The target was the exodeoxyribonuclease VII large subunit from Duncaniella, possibly a single domain of it, and the binder was a 94-residue minibinder.

Target sequence: MSSSSAITLEEFTSRIAGAVNGAPGLAGIWVVAETSDVRRSGHCYLELVQKHPVTGDPVARLRGTIWRGTFAQIDMKFSEATGQRLESGMKVMVRVTASFHPAYGLSANITDIDPSYTIGDLMRRRLEILNRLRAEGIINLNREVEW

Starting binder sequence: SGNLTEEKAEEALRILRETFKAIAEEAGEGEEEVEEFEEEAKNFEEMSIEERAELLERLADKLQKFIVRVMDKRGAPGAATAFANLEVVYHMLD

In silico complex, binder last:
Amino acid sequence: MSSSSAITLEEFTSRIAGAVNGAPGLAGIWVVAETSDVRRSGHCYLELVQKHPVTGDPVARLRGTIWRGTFAQIDMKFSEATGQRLESGMKVMVRVTASFHPAYGLSANITDIDPSYTIGDLMRRRLEILNRLRAEGIINLNREVEW
Amino acid sequence: SGNLTEEKAEEALRILRETFKAIAEEAGEGEEEVEEFEEEAKNFEEMSIEERAELLERLADKLQKFIVRVMDKRGAPGAATAFANLEVVYHMLD
């Protein structure tokens, strides 16, 4: 009798799918993250990662997919704006819809990208490098000019 | 592609059809996309397995674009379920 009250894994994961796919606030949401394990095989598969700013430890992680129906457009939008292909280790702002399927689990469906966020991050890094070079160069120039 | 059977192809088509219809109904628009789907699929049973696979890939790509367009205009009703269904179809075609 007690074993006859058991449900299948399919039934249980279908209940999970109902909860996730019906939840408010999980569709069409802009999220900032770092890309990891970017793979291209018609579709684009990757992981979205948030790392602790001090320790570098993972704070959050979610697998993501850019389905091929829009991947070419998203990749072109990103590369034309940033000068780079979408790759691992980039800080990105992406529009995601979470979905769960009993066979494939939880994922973020990436439907858009905002390259301005990545450009801003790249520009900040470049300015930091230039500021360090200027500071070192100014010190060297001061030594040479005193003579 | 080499693993696609007639049974998988029929199931993939059914999933795509029902997903197109569900999204269009929830959005209150997209009847034209549903009609285009049915026109493209009308001779599905007469197609070779290779032709069916190619058509299913195109229809899945169209569905993805349709979900995104409707989401942008109408919010996101049913989008998560539609993406879950799309994932199943793309895996059947792999």

All structures and binding outcomes described here were computed, not measured, so experiments could disagree with them.

The first candidate carried two substitutions on helix 3 of the binder, glutamate 57 to valine and glutamine 64 to phenylalanine. Its predicted binding was far weaker than that of the starting design, which remained the working design. Glu57 had formed a salt bridge with the target's Arg68, while Gln64 had hydrogen-bonded to the backbone of the target's Trp67, Gly69 and Thr70 and to the Thr70 side chain. Neither valine nor phenylalanine can replace those polar contacts with its side chain, which may explain the loss. The model settled on no reliable placement, so the new contacts could not be read.

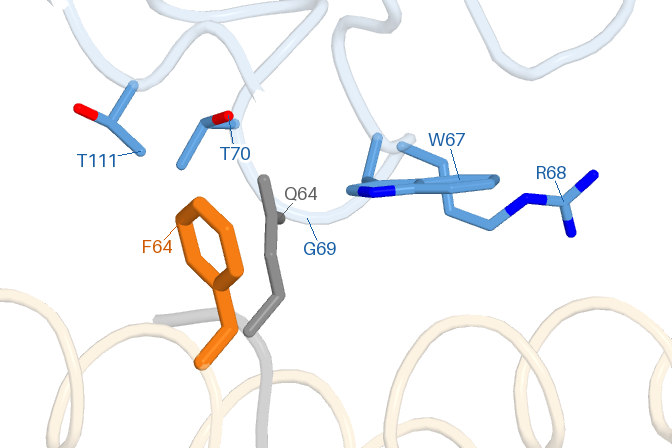
Glutamine 64 to phenylalanine, with the old side chain in gray, the new one in orange and target residues including Trp67, Gly69 and Thr70 in blue. Only one of the repeated predictions is pictured each time, with dashes for its possible hydrogen bonds; the description keeps to bonds found in a majority of the models.

The next candidate combined aspartate 72 to serine on helix 3 with glutamate 87 to leucine and tyrosine 90 to phenylalanine on helix 4. It ranked far lower than the working design, which was kept. Asp72 had paired with the target's Arg95 and Glu87 with the target's Arg63; Tyr90 had rested on the target's His43, Trp67 and Arg68. Two negative charges facing arginines were removed at once, a likely contributor to the predicted loss. Again the modelled interface was too uncertain to show what replaced them.

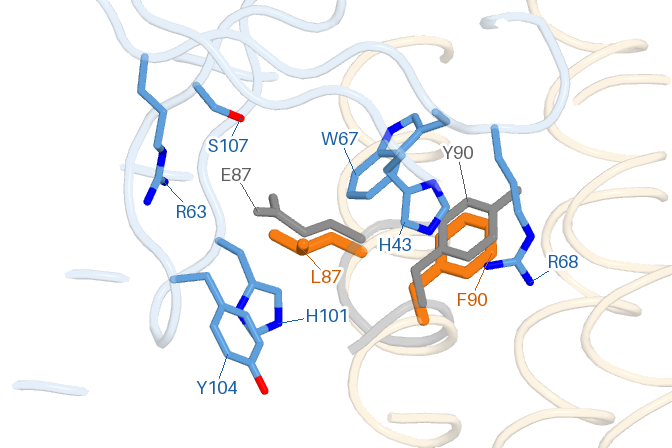
Tyrosine 90 to phenylalanine and glutamate 87 to leucine, near the target's His43, Arg63, Trp67 and Tyr104.

On helix 3, aspartate 61 was changed to tyrosine and glutamine 64 to lysine. By the model, this candidate was less likely to bind, and the working design stood. Asp61 had made a salt bridge with the target's Arg68; Tyr61 kept only the contact with Gly69 and added a hydrogen bond to the target's Gln73. Lys64 retained the hydrogen bond to Thr70 but none to the target's backbone. A new salt bridge from the binder's Asp94 to Arg68 did not make up the difference. The loss of negative charge at position 61 may have contributed.

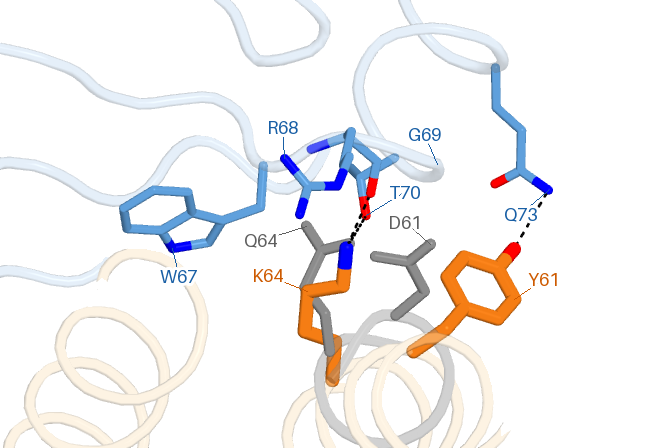
Glutamine 64 to lysine and aspartate 61 to tyrosine, beside the target's Arg68, Gly69, Thr70 and Gln73.

Three substitutions came together in the following candidate: aspartate 61 to leucine, and, on helix 4, phenylalanine 83 to leucine and tyrosine 90 to isoleucine. Predicted affinity decreased sharply, and the candidate was dropped. Phe83 had lain across the target's Trp67, Thr97, Asn109 and Thr111, but Leu83 reached only Thr97 and Asn109. Leu61 lost the salt bridge with Arg68, and Ile90 no longer touched that arginine. Replacing two aromatic rings with smaller side chains probably cost contact area, though the three effects cannot be separated.

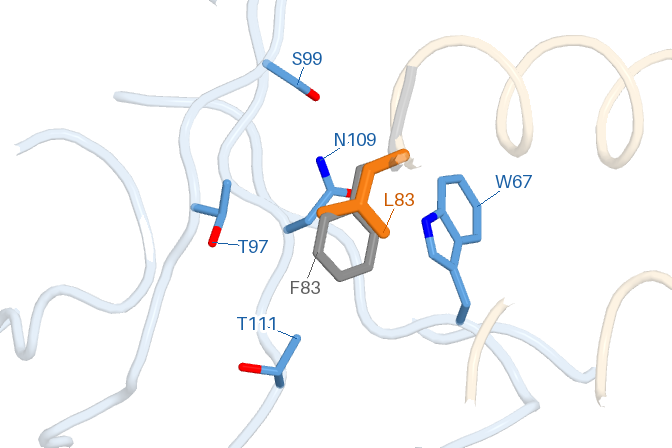
Phenylalanine 83 to leucine, with the target's Trp67, Thr97, Ser99, Asn109 and Thr111.

Lysine 65 to glutamate, on helix 3, was then paired with phenylalanine 83 to tyrosine. Predicted binding was essentially unchanged, and the working design was retained. Tyr83 preserved every contact Phe83 had made, plausibly because it kept the aromatic ring. Glu65 had only a marginal contact with the target's Gly69, where Lys65 had rested more firmly. Elsewhere, the binder's Asp72 gained hydrogen bonds to the target's Thr97 and Thr111, while Gln64 lost one to the backbone of Trp67.

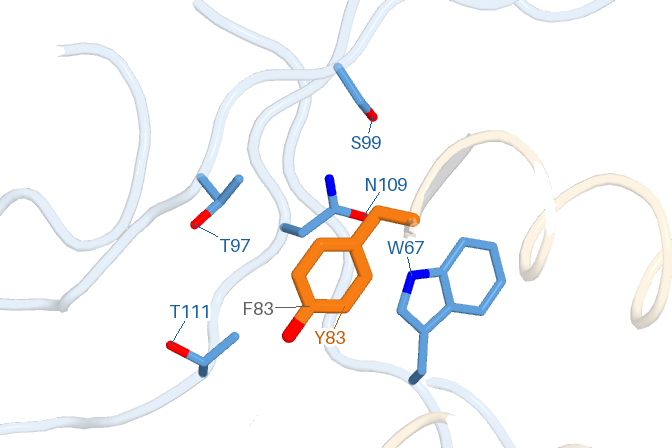
Phenylalanine 83 to tyrosine, among the target's Trp67, Thr97, Asn109 and Thr111.

Another candidate carried aspartate 61 to glutamate and leucine 86 to lysine. The model predicted a large loss of binding, so neither substitution was carried forward. Glutamate keeps the negative charge of Asp61 but is longer. On helix 4, Leu86 had lain against the target's Trp67, and lysine put a positive charge in place of that greasy side chain, a possible reason for the drop. With no trustworthy pose, the contacts could not settle the matter.

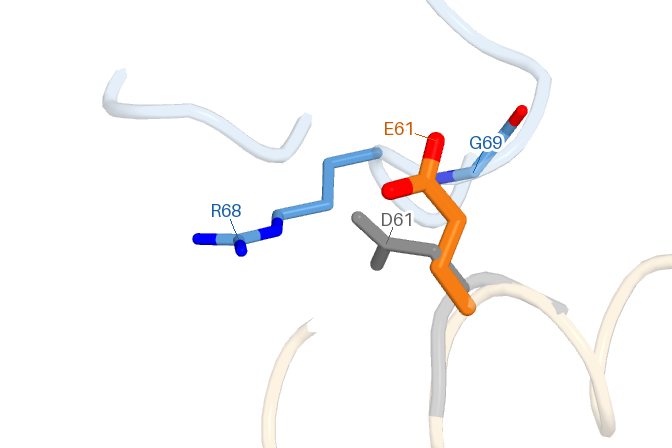
Aspartate 61 to glutamate, with the variant laid onto the earlier design's pose beside the target's Arg68 and Gly69.

Alanine 84 to glutamine and histidine 91 to methionine, both on helix 4, were tried together. This candidate ranked far below the working design, which stayed in place. Ala84 had touched the target's His101; Gln84 kept that contact and added a hydrogen bond to the target's Asn21. Met91 held on to Tyr104 and also reached Trp67. Yet the binder's Ala80 lost the target's Ser99, and its Val88 lost Tyr104. The larger side chain at position 84 may have disturbed its neighbors despite the contacts gained.

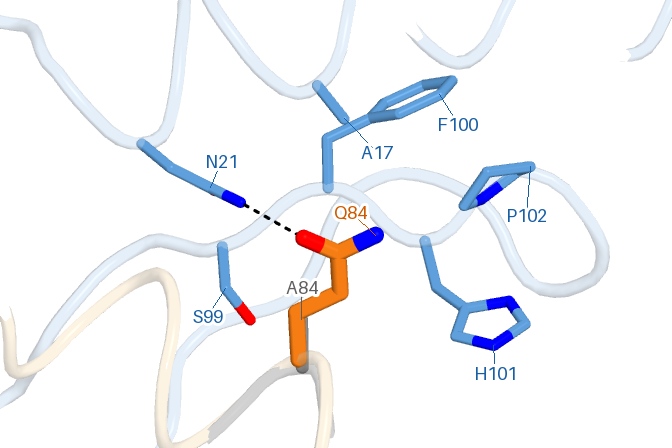
Alanine 84 to glutamine, near the target's Asn21, Ser99, Phe100 and His101.

Alanine 76 to serine, in the loop before helix 4, accompanied alanine 84 to threonine. Predicted binding was stronger, and this candidate became the working design. Thr84 kept the contact with the target's His101, while residue 76 stayed at the edge of the target's Ala27. The binder's Asp72 now hydrogen-bonded to Thr97 and Thr111, although Glu87 lost its salt bridge with Arg63 and Val88 its contact with Tyr104. The added Asp72 hydrogen bonds may underlie the gain, but neither substitution could be credited alone.

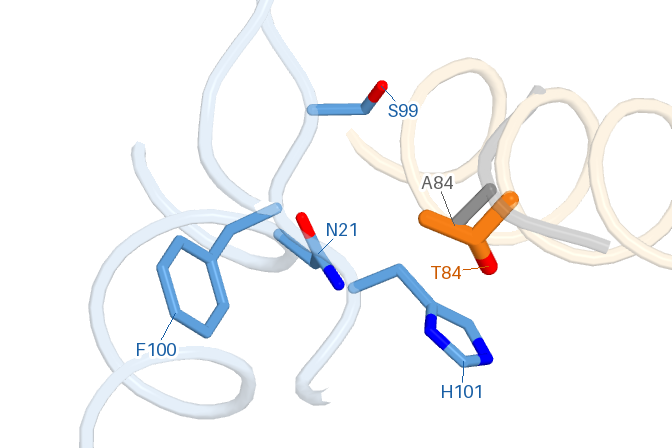
Alanine 84 to threonine, near the target's Asn21, Ser99, Phe100 and His101.

Against this new reference, one candidate combined glutamine 64 to histidine, proline 77 to arginine at helix 4, and tyrosine 90 to phenylalanine. It was much less likely to bind, by the model, and was set aside. His64 still lay against the target's Trp67 and Thr70 but lost all of Gln64's hydrogen bonds. Arg77 gave up the proline's light contacts around Asn21 to Ala23 and Ala27, and Phe90 lost Arg68. Glu87 regained its salt bridge with Arg63, but Asp72 lost both threonine hydrogen bonds. Fewer polar contacts overall would be consistent with the weaker prediction.

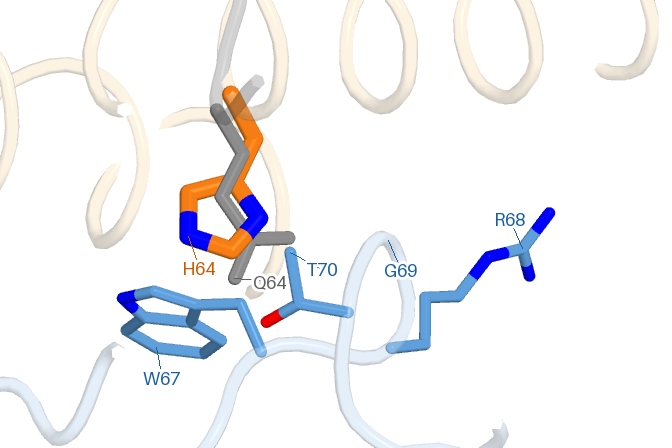
Glutamine 64 to histidine, with the target's Trp67, Arg68, Gly69 and Thr70.

Aspartate 61 to proline, glutamate 87 to phenylalanine and histidine 91 to arginine formed the next combination. It brought a large predicted loss, leaving the working design unchanged. Pro61 lost the salt bridge with the target's Arg68, and Arg91 made only faint contact with Tyr104. Phe87 stayed against Trp67 and Tyr104, as Glu87 had. Proline is a poor fit within a helix, which may have added to the cost of the missing charge.

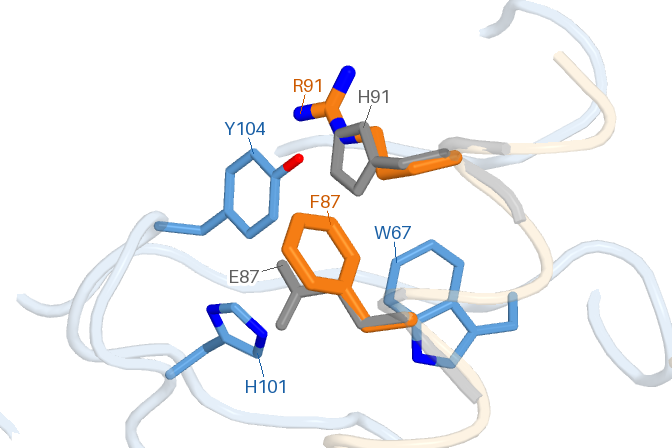
Glutamate 87 to phenylalanine and histidine 91 to arginine, near the target's Trp67, His101 and Tyr104.

Glutamate 57 to aspartate, phenylalanine 83 to valine and threonine 84 to serine were then introduced together. Predicted affinity decreased greatly, and none was kept. Asp57 maintained the salt bridge with the target's Arg68. Val83, however, lost Trp67 and Thr111 while touching Ser99, and Ser84 had only marginal contacts where Thr84 had rested on His101. The binder's Gln64 also lost hydrogen bonds to the backbone of Trp67 and Thr70. The smaller side chains at 83 and 84 plausibly filled the surface less well.

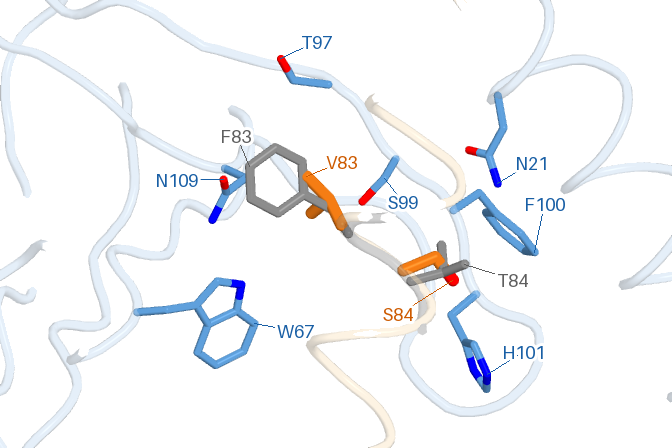
Phenylalanine 83 to valine and threonine 84 to serine, near the target's Trp67, Ser99, His101 and Asn109.

A further candidate had aspartate 72 to glycine, alanine 80 to leucine and tyrosine 90 to leucine. It ranked far lower than the working design, which was retained. Asp72 had bridged to the target's Arg95 and hydrogen-bonded to Thr97 and Thr111, none of which glycine can do without a side chain. Ala80 had fitted against Asn21 and Ser99, where leucine is considerably bulkier. The model gave no dependable pose from which to judge the new contacts.

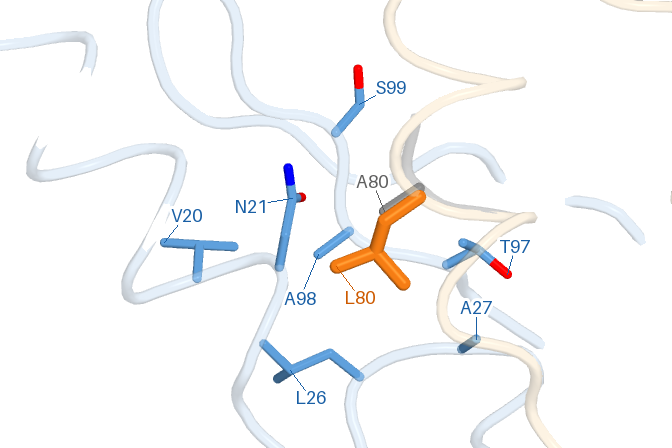
Alanine 80 to leucine, near the target's Asn21, Ala27, Thr97 and Ser99.

Around the start of helix 4, glycine 75 became serine, proline 77 became arginine and alanine 79 became histidine. The outcome was a steep predicted loss, and the working design remained. Ser75 gained a hydrogen bond to the backbone of the target's Ala27, and Arg77 settled against Gly22. His79 lost Ala79's slight contacts with Ala27 and Thr97. Meanwhile, the binder's Asp72 lost its hydrogen bonds to Thr97 and Thr111, a possible reason that the local gains did not help.

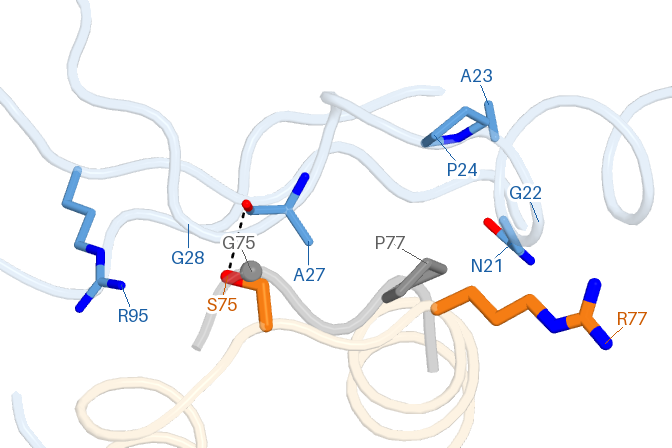
Proline 77 to arginine and glycine 75 to serine, near the target's Gly22, Ala23, Ala27 and Arg95.

Three helix 4 substitutions followed: alanine 79 to glutamine, phenylalanine 83 to proline and histidine 91 to tyrosine. Predicted binding was far weaker, so the candidate was not adopted. Pro83 retained only Thr97 of Phe83's four target contacts. Tyr91 touched Trp67 as well as Tyr104, but Gln79 made no lasting contact, and the binder's Gln64 lost its hydrogen bonds to the target's backbone. Loss of the aromatic ring at 83, perhaps with strain from proline in the helix, is a reasonable partial explanation.

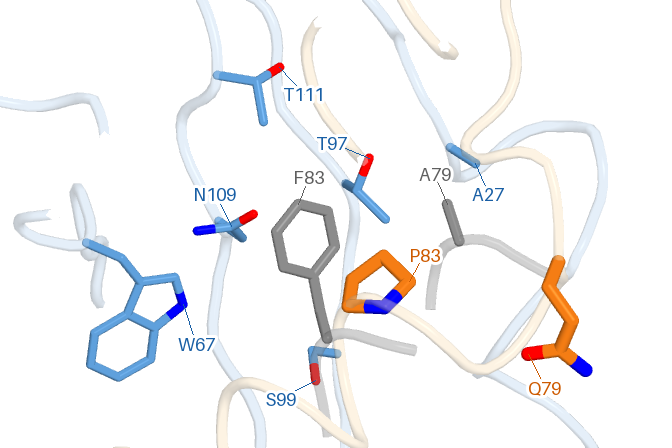
Phenylalanine 83 to proline and alanine 79 to glutamine, near the target's Ala27, Trp67, Thr97 and Asn109.

Leucine 55 to alanine, on helix 3, was combined with proline 77 to glutamate. The model ranked this candidate lower, and the working design was unchanged. Residue 55 did not touch the target before or after. Glu77 lost the proline's light contacts with the loop from Asn21 to Ala27, and Asp72 again lost its hydrogen bonds to Thr97 and Thr111. Those missing contacts may account for the decline, though the smaller residue at 55 could also have affected the binder itself.

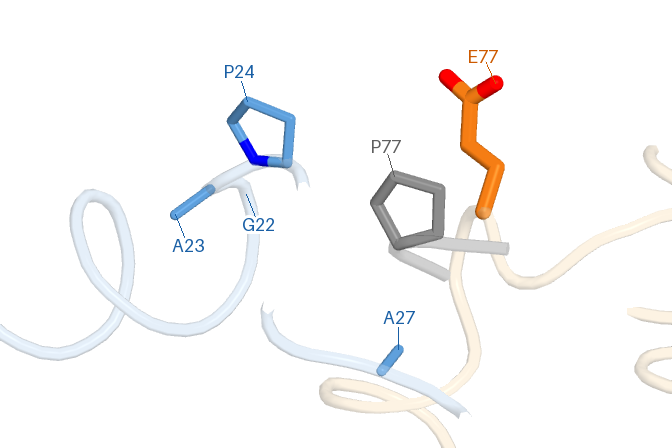
Proline 77 to glutamate, near the target's Gly22, Ala23, Pro24 and Ala27.

Lysine 8 to threonine, on helix 1, joined glutamine 64 to aspartate and alanine 80 to serine. This candidate was predicted to bind more strongly and replaced the working design. Position 8 lay away from the target throughout. Asp64 gave up Trp67 but kept its hydrogen bonds to the backbone of Gly69 and Thr70 and to the Thr70 side chain. Ser80 stayed against Asn21 and Ser99 and added a hydrogen bond to the backbone of the target's Ala98. That extra polar contact may have helped, but the three contributions were not isolated.

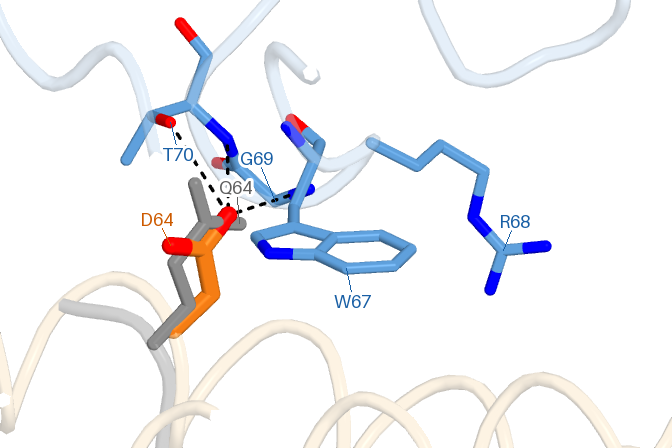
Glutamine 64 to aspartate, with the target's Trp67, Arg68, Gly69 and Thr70.

From this updated design, lysine 65 to alanine, glutamate 87 to glycine and tyrosine 90 to phenylalanine were tested together. A large predicted loss followed, and all three were rejected. Ala65 had little contact left where Lys65 had rested on the target's Gly69. Gly87 lost Trp67 and Tyr104, gaining only a hydrogen bond from its own backbone to His101. Phe90 kept His43 and Trp67 and even touched Arg68. Glycine's missing side chain, and its tendency to loosen helices, may have mattered most plainly at 87.

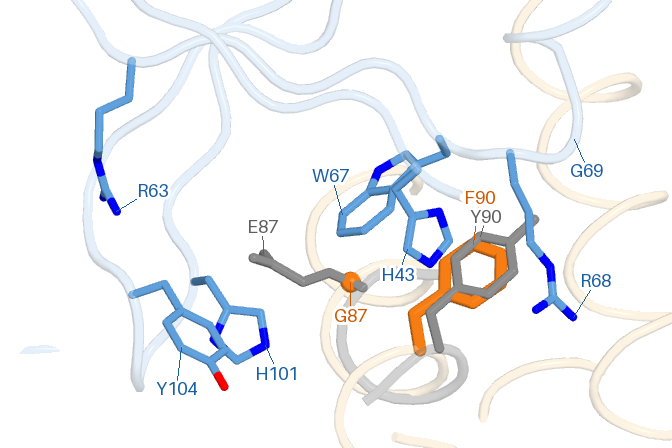
Tyrosine 90 to phenylalanine and glutamate 87 to glycine, near the target's His43, Trp67, Arg68 and Tyr104.

Valine 68 to methionine and leucine 86 to methionine made up another candidate. It showed a predicted loss of binding, and the working design was kept. Met68 still lay against the target's Thr111 and also reached Thr70, while Met86 held Leu86's contact with Trp67. The contacts therefore do not explain the result.

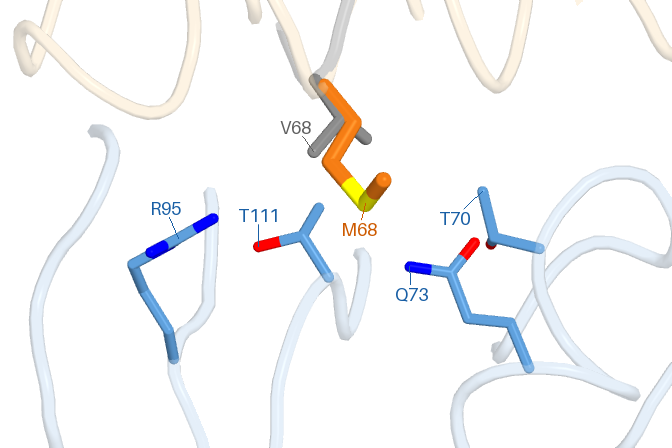
Valine 68 to methionine, near the target's Thr70, Gln73, Arg95 and Thr111.

The best design overall was the one carrying threonine 8, aspartate 64, serine 76, serine 80 and threonine 84, and it ranked far higher than the starting design.

Final binder sequence: SGNLTEETAEEALRILRETFKAIAEEAGEGEEEVEEFEEEAKNFEEMSIEERAELLERLADKLDKFIVRVMDKRGSPGASTAFTNLEVVYHMLD

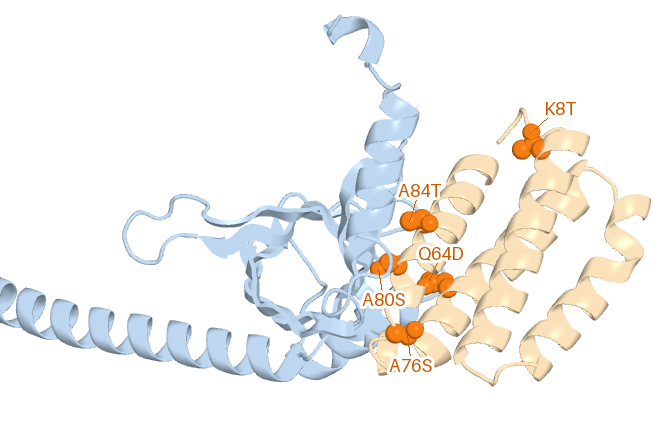
The whole final complex, with the target in pale blue, the binder in pale orange and the side chains that differ from the start as orange spheres.

Taken together, the predictions favored a binder whose helix 3 offers acidic and polar side chains and whose helix 4 offers aromatic and small ones. Position 61 called for aspartate facing the target's Arg68; tyrosine, leucine, glutamate and proline all appeared in losing combinations, so charge alone may not suffice. Aspartate 72, facing Arg95, Thr97 and Thr111, was likewise never replaced successfully. Position 64 favored a compact polar residue able to hydrogen-bond around Gly69 and Thr70, as glutamine and aspartate did, over phenylalanine, lysine or histidine.

On helix 4, position 83 favored a large aromatic ring against Trp67 and Thr97: tyrosine roughly matched phenylalanine, whereas leucine, valine and proline accompanied large losses. Tyrosine was the safest choice at 90, since phenylalanine, isoleucine and leucine all came with losses, though always alongside other changes. Positions 80 and 84 favored small side chains, with serine and threonine respectively in the improved designs; leucine at 80 and glutamine at 84 are best avoided. Serine at 84 also appeared in a losing set, so smallness is no guarantee. Leucine 86, glutamate 87 and histidine 91 are best left alone, as is proline 77, although their individual effects remain unresolved.